A binder for Zingipain-2, a cysteine protease from ginger, faced a site of mixed chemistry: aromatic rings lay beside exposed backbone, small polar side chains and a positively charged arginine. Covering such a surface meant displacing water from the rings while supplying new partners for any polar groups that became buried.

The target sequence was: DDLPDSIDWRENGAVVPVKNQGGCGSCWAFSTVAAVEGINQIVTGDLISLSEQQLVDCTTANHGCRGGWMNPAFQFIVNNGGINSEETYPYRGQDGICNSTVNAPVVSIDSYENVPSHNEQSLQKAVANQPVSVTMDAAGRDFQLYRSGIFTGSCNISANHALTVVGYGTENDKDFWIVKNSWGKNWGESGYIRAERNIENPDGKCGITRFASYPVKKGTN

The starting design, a helical minibinder of 87 residues, was: DELEELIEDAQEAIKKGDFYDILYYLEKVASEIYLEEELDEDVEEQIEELHSLQLDVHDFLFNETDETPEEMLEEAKRRFKKFLESR

Co-folded model of the target and the binder:
């Protein structure tokens, strides 16, 4: 029942380096991949960089570079028997046709689950077990120009960007989430944002608790 | 304009009963209003209603809920119509 006061999945080797989605609105794919990369390392011990492009091309319920949700992307991975590595299905930063001839999954998941919304404690419980996919309002100036520190700038709760929570903690009595972005390492704190945690609004900072989900992996395959 | 096109897309998704597209275009409509309009009390309430509907459609699609597809579609239709009337 007791959750750790802090956790940082980067310290456990469960997080690949920050990637860059470029001009393609594929944040949902990067969020999905980071969560799957995380649970795979936690379960198998292997950190394998996985293919966002396969999700962009092949998750037909989503809209590729025009946006989408992590849930259909997790479901594609389940239905496809897994997902390719980044190396075997590399990122091109644009919409493509699902390439079944290169399909060679290296990581599988069994299902996905949603974190109960409007509840930062539920999100904390989920993150204590693994990296978790979330959405945030990232459209505002404060978020886009974020450099460092615990983000307390202006945002609403729009689900216009997808990211992955890889940890949480407290600094100088201020709680934060550690969130991996996909805008390259030059944004924020080496590609991460520490977002204020345990705020009054139950939707959380920038809506971070509205649409959180995570992959379920029971086996080592 | 961009908002009008997105609203038409949302209405078409509702007409078709395409819940994935309903969820998608609800976000696009809400984001367009948030980004392009002056946020007064009425506009904020409109956005909040869209966000509330998003949660319900998301739950319907991705969680176990008690609604039938027909019930959720009728609710989405009613609430989106109400949103349009508030504009």
């Amino acid at each position: 029942d007791d959750l750790p006061d802090s956790i940082d999945w980067r310290e456990n080797g469960a997080v690949v380096p920050v990637k860059n989605q470029g001009g393609c609105g594929s944040c949902w794919a990067f969020s999905t991949v980071a969560a799957v990369e995380g649970i795979n390392q936690i379960v198998t011990g292997d950190l394998i960089s996985l293919s966002e492009q396969q999700l962009v091309d092949c998750t037909t319920a989503n809209h590729g570079c025009r946006g989408g949700w992590m849930n259909p992307a997790f479901q594609f991975i389940v239905n496809n028997g897994g997902i390719n590595s980044e190396e075997t299905y590399p990122y091109r930063g644009q919409d493509g046709i699902c390439n079944s001839t290169v399909n060679a999954p290296v990581v599988s998941i069994d299902s996905y689950e949603n974190v109960p919304s409007h509840n930062e404690q539920s999100l904390q419980k989920a993150v204590a077990n693994q990296p978790v996919s979330v959405t945030m309002d990232a459209a505002g100036r404060d978020f886009q120009l974020y450099r460092s520190g615990i983000f307390t700038g202006s945002c609403n709760i729009s689900a216009n960007h997808a990211l992955t929570v890889v940890g949480y903690g407290t600094e100088n009595d201020k709680d934060f989430w550690i969130v991996k972005n996909s805008w390259g390492k030059n944004w924020g704190e080496s590609g991460y944002i520490r977002a204020e945690r345990n705020i009054e609004n139950p939707d959380g900072k920038c809506g971070i608790t509205r649409f959180a989900s995570y992959p379920v992996k029971k086996g080592t395959n | 304009d961009e908002l009008e096109e997105l609203i038409e897309d949302a209405q078409e998704a509702i007409k078709k009963g395409d819940f994935y597209d309903i969820l998608y275009y609800l976000e696009k409509v809400a984001s367009e209003i948030y980004l392009e309009e002056e946020l007064d009390e009425d506009v904020e309430e409109q956005i909040e209603e869209l966000h509330s509907l998003q949660l319900d459609v998301h739950d319907f699609l991705f969680n176990e809920t008690d609604e039938t597809p027909e019930e959720m579609l009728e609710e989405a239709k009613r609430r989106f119509k109400k949103f349009l009337e508030s504009r």

All structures and binding effects described here were inferred by computation, not observed in experiments.

In the starting model, the binder's second helix ran from the target's H63, R66 and W69 across to S158 and A139, while its third helix met the target's R210, F211, N71 and N114. Each candidate was made from the best design so far, called the parent, and compared with it.

The first candidate combined Y34S/H58V/F62Y and was predicted to bind far worse. In the parent, binder Y34 hydrogen-bonded to target D137, while binder H58 and F62 together covered the target's W69, F211, N71 and P72. The candidate could not be placed reliably on the target. Shrinking two ring side chains may have removed too much packing, but the effects of the three substitutions could not be separated.

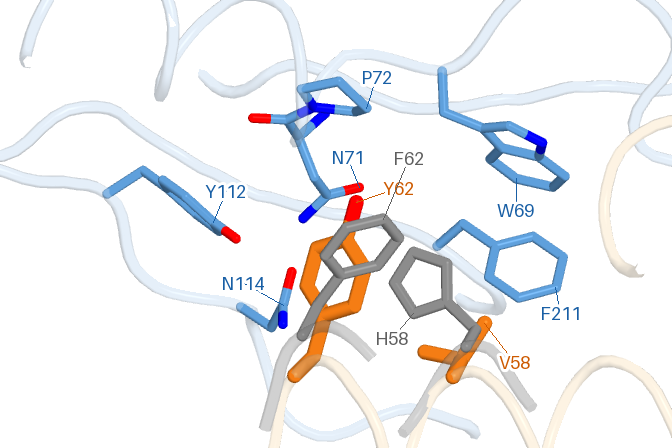
F62Y and H58V are laid onto the parent's pose near target W69, N71, N114 and F211, with old side chains gray, new ones orange and target residues blue. The close-ups each come from a single predicted structure, whose polar contacts are dashed; a bond that most other predictions lack is treated as absent in the text.

E4K left predicted binding about the same and was not kept. Neither glutamate nor lysine made a lasting target contact from this position in the binder's first helix, which probably explained why reversing the charge mattered so little.

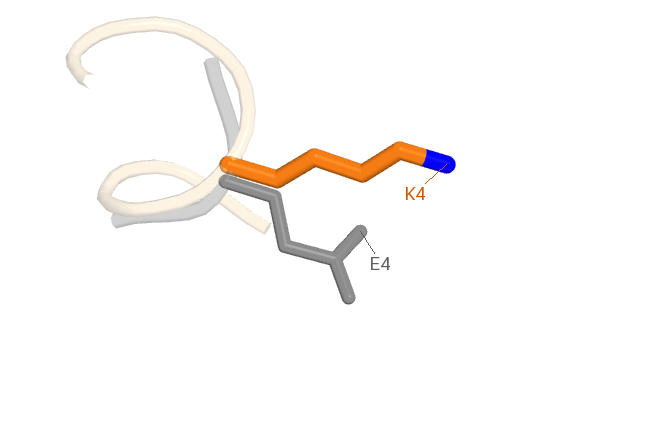
E4K is shown with no target residue close enough to draw.

With K28E, predicted binding became far worse. The binder's lysine had donated a hydrogen bond to the backbone of target R66, something a charged glutamate cannot do. No dependable complex emerged, so a mismatch with that backbone was only a plausible explanation.

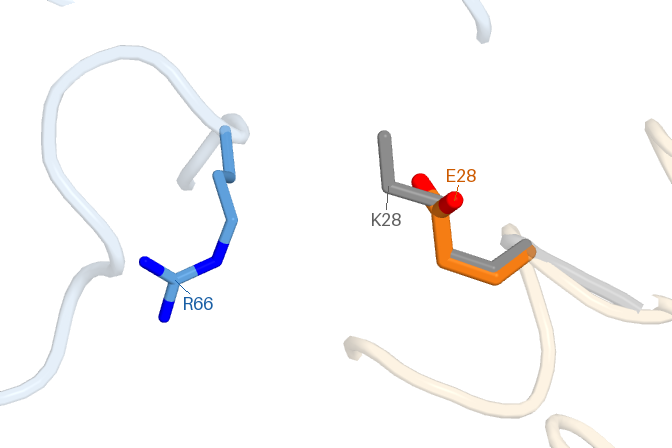
K28E is shown beside target R66.

H58V on its own was predicted to bind worse. Valine still touched target F211 but gave up the histidine's packing on target W69 and its hydrogen bond to target N71. The binder shifted: its Y20 picked up contacts with those two residues, while its S31 and Y34 lost hydrogen bonds to target S158 and D137. Valine seemed too short to hold the original arrangement.

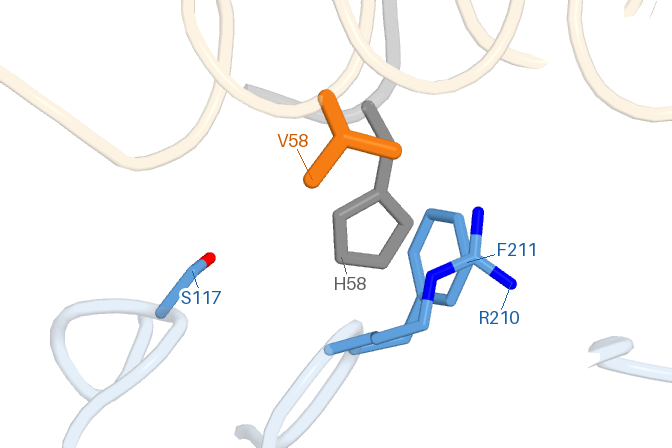
H58V is shown near target S117, R210 and F211, with the parent laid onto the new pose.

The E27Q candidate also bound worse in the prediction. Glutamine preserved the hydrogen bonds to target S158 and the backbone of target A159, although binder H58 lost its bond to target N71. The local contacts did not explain the decline; since the two side chains have similar shapes, the missing negative charge may have mattered.

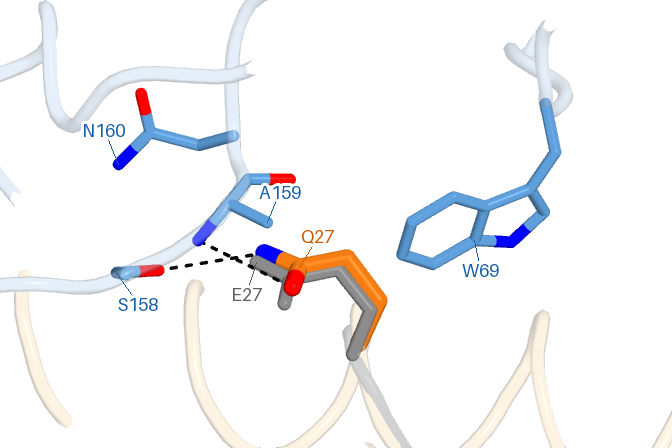
E27Q is shown among target W69, S158, A159 and N160.

Q54H was predicted to make binding far worse. From the binder's third helix, glutamine had hydrogen-bonded to target R210 and rested against target F211. The histidine version had no trustworthy placement, perhaps because a rigid ring fitted poorly where a flexible chain had lain.

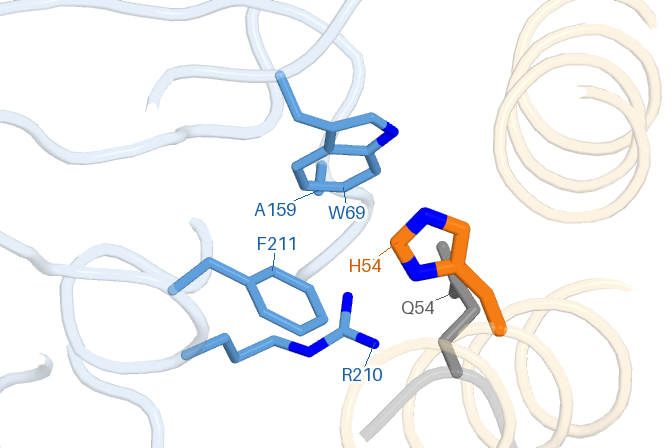
Q54H is shown near target W69, A159, R210 and F211.

For E27V, the prediction was far worse binding, with no well-defined complex. Valine has neither the reach nor the polar tip that the binder's glutamate used at target S158 and A159. Together with the milder effect of glutamine, this suggested that both hydrogen bonding and charge contributed here.

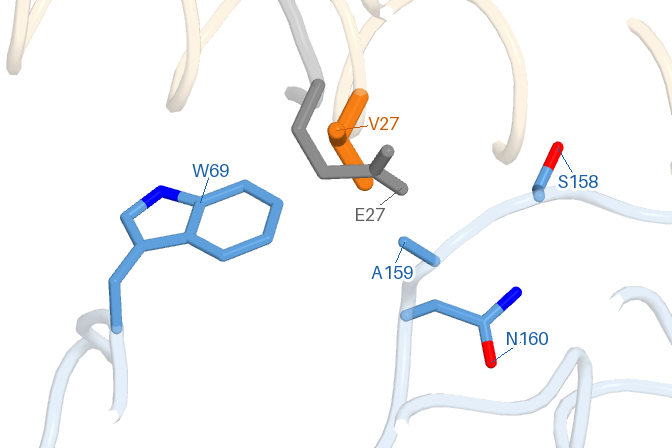
E27V is shown with target W69, S158, A159 and N160.

L55D was predicted to bind better, and this candidate became the parent. Leucine had packed against the target's H118 and F211, whereas aspartate formed a salt bridge with target R210. Pairing with the arginine apparently outweighed the lost nonpolar contact, even though binder H58 also lost its hydrogen bond to target N71.

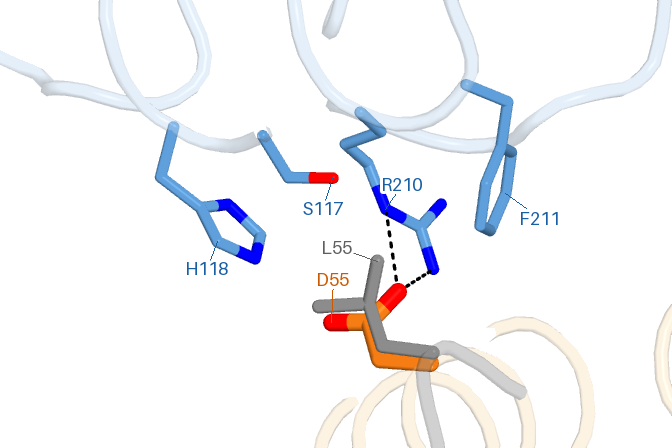
L55D is shown near target S117, H118, R210 and F211.

Y34H/H51L/D55F gave far worse predicted binding and no reliable pose. It removed the new salt bridge, changed the binder's partner for target D137, and replaced binder H51, which had lain against target I157 and R210. Surrounding an arginine with nonpolar side chains may have been costly, but no single substitution could be blamed.

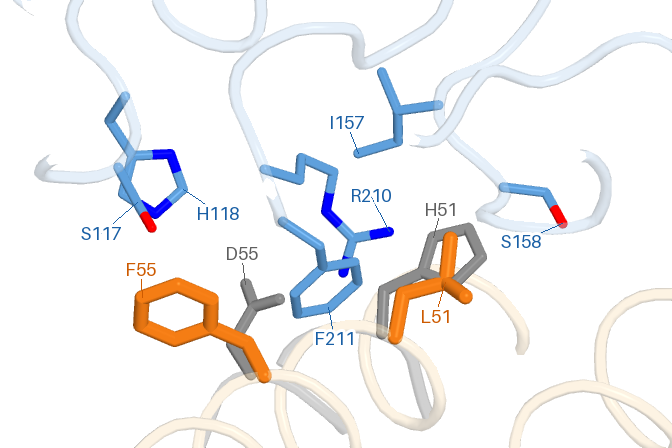
H51L and D55F are shown near target H118, I157, R210 and F211.

E27K/D55A/F62L was likewise predicted to bind far worse, and its position on the target remained uncertain. The binder lost the acids facing target A159 and R210, along with the ring covering target N71 and P72. A more positive surface near the arginine was one possible cause, and reduced packing another.

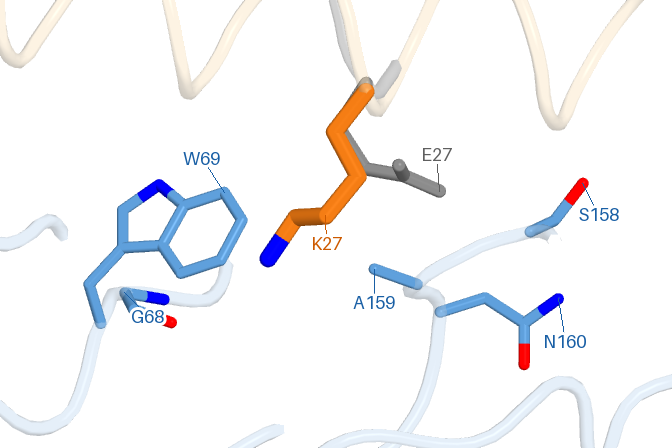
E27K is shown among target G68, W69, S158, A159 and N160.

Predicted binding was far worse with D21L. The binder's aspartate had hydrogen-bonded to target H63, while leucine merely leaned on it. Binder Y24 also lost packing on target H63 and G67, and binder K28 lost its bond to the backbone of target R66. New packing by binder E27 on target S158 and N160 evidently did not compensate, suggesting that the aspartate helped seat this end of the second helix.

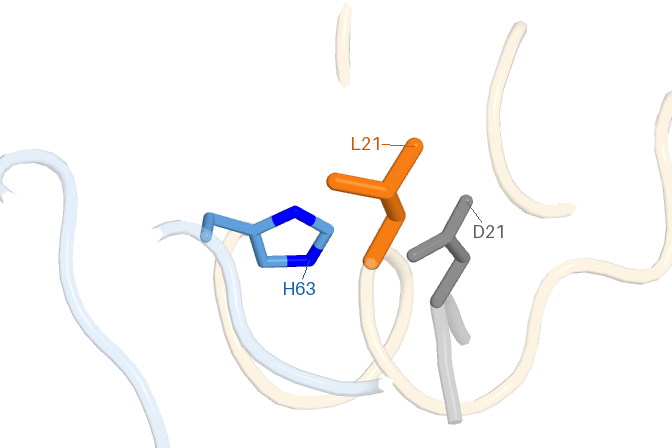
D21L is shown beside target H63.

Y34I was predicted to bind about as well as the parent and was not carried forward. Isoleucine kept the contact with target N156 but lost those with target D137. Elsewhere, binder H58 regained its bond to target N71, binder E27 and S31 lost theirs to target S158, and binder L35 left target A139. These changes may have offset one another or individually counted for little.

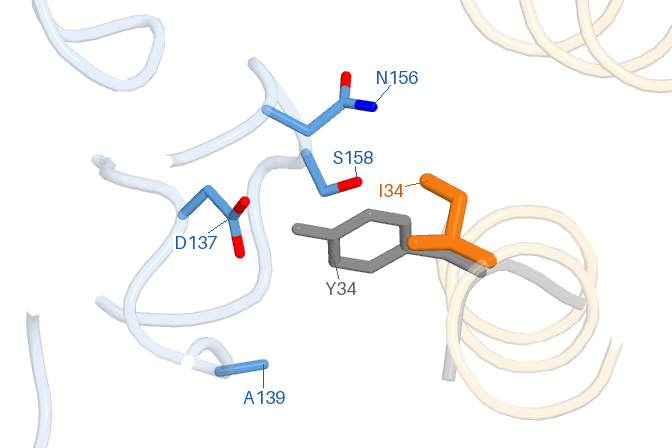
Y34I is shown near target D137, A139, N156 and S158.

With H58Y, the design was predicted to bind better, giving a new parent that carried L55D/H58Y. Histidine had packed on target W69 and F211. Tyrosine kept the latter contact, packed against target N71 and hydrogen-bonded to target N71 and N114, while binder N63 stopped packing on that second asparagine. A longer ring with a hydroxyl tip seemed to bridge the aromatic and polar parts of the site, as the valine tried earlier could not.

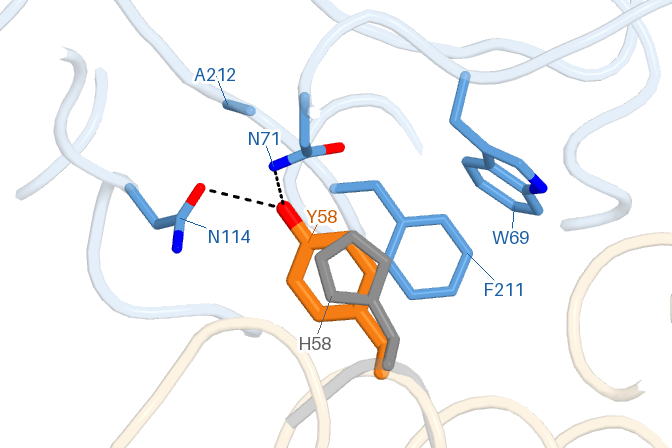
H58Y is shown among target W69, N71, N114 and F211.

E48D made no appreciable difference to predicted binding, so the parent stayed. Although this position lay on the binder's third helix, neither acid touched the target consistently, and shortening the side chain had no obvious interaction to alter.

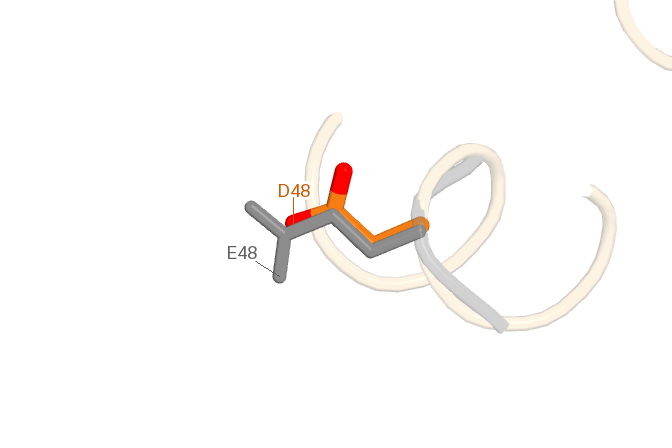
E48D is shown without any target residue near enough to include.

E44K/E49D/Q54G was predicted to bind better, and all three substitutions passed into the parent. Binder positions 44 and 49 had no persistent target contact before or after. Glycine only grazed target R210 and F211, giving up the glutamine's hydrogen bond. Meanwhile, binder Y20 gained packing and a backbone hydrogen bond with target W69, and binder D21 packed on target H63. Binder Y24 lost packing on target H63 and R66, and binder E27 lost its bond to target S158. Removing bulk at position 54 might have let the helices settle differently, consistent with the poor result for histidine there, but glycine was never tested alone.

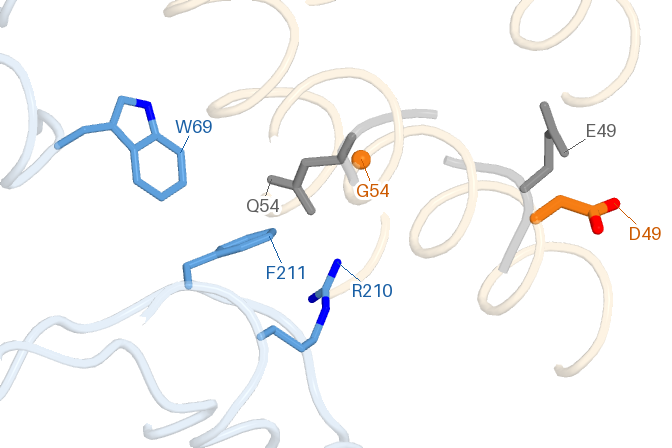
Q54G and E49D are shown with target W69, R210 and F211.

For L23K/I47L/D55A, binding was predicted to be far worse, and no convincing complex was found. Binder L23 had covered target W69 and F211, binder I47 had only brushed target N156, and binder D55 had paired with target R210. Placing a charge against the aromatic patch and removing the salt bridge were both plausible costs, though their shares were unknown.

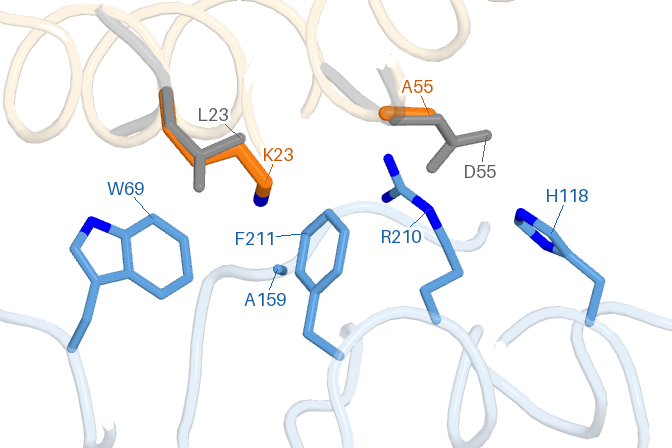
L23K and D55A are laid onto the parent's pose near target W69, H118, R210 and F211.

Y24Q left predicted binding essentially unchanged and was not adopted. Glutamine retained the tyrosine's packing on target G67 and W69 but lost its hydrogen bond to the backbone of target R66, while binder F62 gained contact with target P72. In this parent, an aromatic ring at position 24 appeared dispensable.

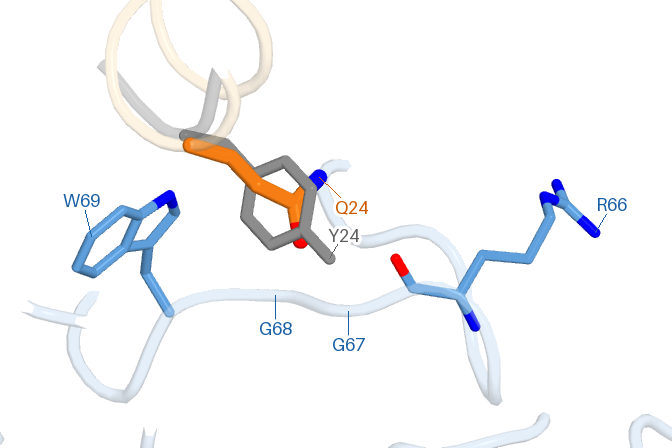
Y24Q is shown beside target R66, G67, G68 and W69.

The best design overall carried E44K/E49D/Q54G/L55D/H58Y and was predicted to bind far better than the start, with a confidently modelled interface. Its sequence was: DELEELIEDAQEAIKKGDFYDILYYLEKVASEIYLEEELDEDVKEQIEDLHSLGDDVYDFLFNETDETPEEMLEEAKRRFKKFLESR

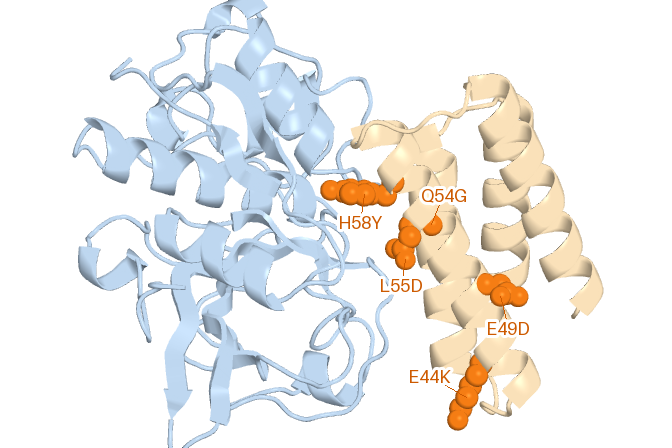
The whole final complex is shown with the target pale blue, the binder pale orange and side chains that differ from the start as orange spheres.

Taken together, the predictions favored a binder that covered the target's W69 and F211 with nonpolar or aromatic groups and matched the polar groups around them. Binder Y20, L23 and Y58 supplied much of that cover, flanked by binder H51 against target I157 and R210 and binder F62 against target N71. Single substitutions supported three acids on the binder: D21 for target H63, D55 for target R210, and E27, which in the final model both bonded to the backbone of target A159 and formed a salt bridge with that same arginine. They also favored tyrosine at binder position 58, long enough to reach from target F211 to N114.

Binder positions 24 and 34 tolerated glutamine and isoleucine respectively, and glycine at 54 was compatible with the best predicted binding. The changes to avoid on the binder were a nonpolar residue at 21 or 27, loss of the charge at 27, glutamate at 28, histidine at 54 and a short side chain such as valine at 58.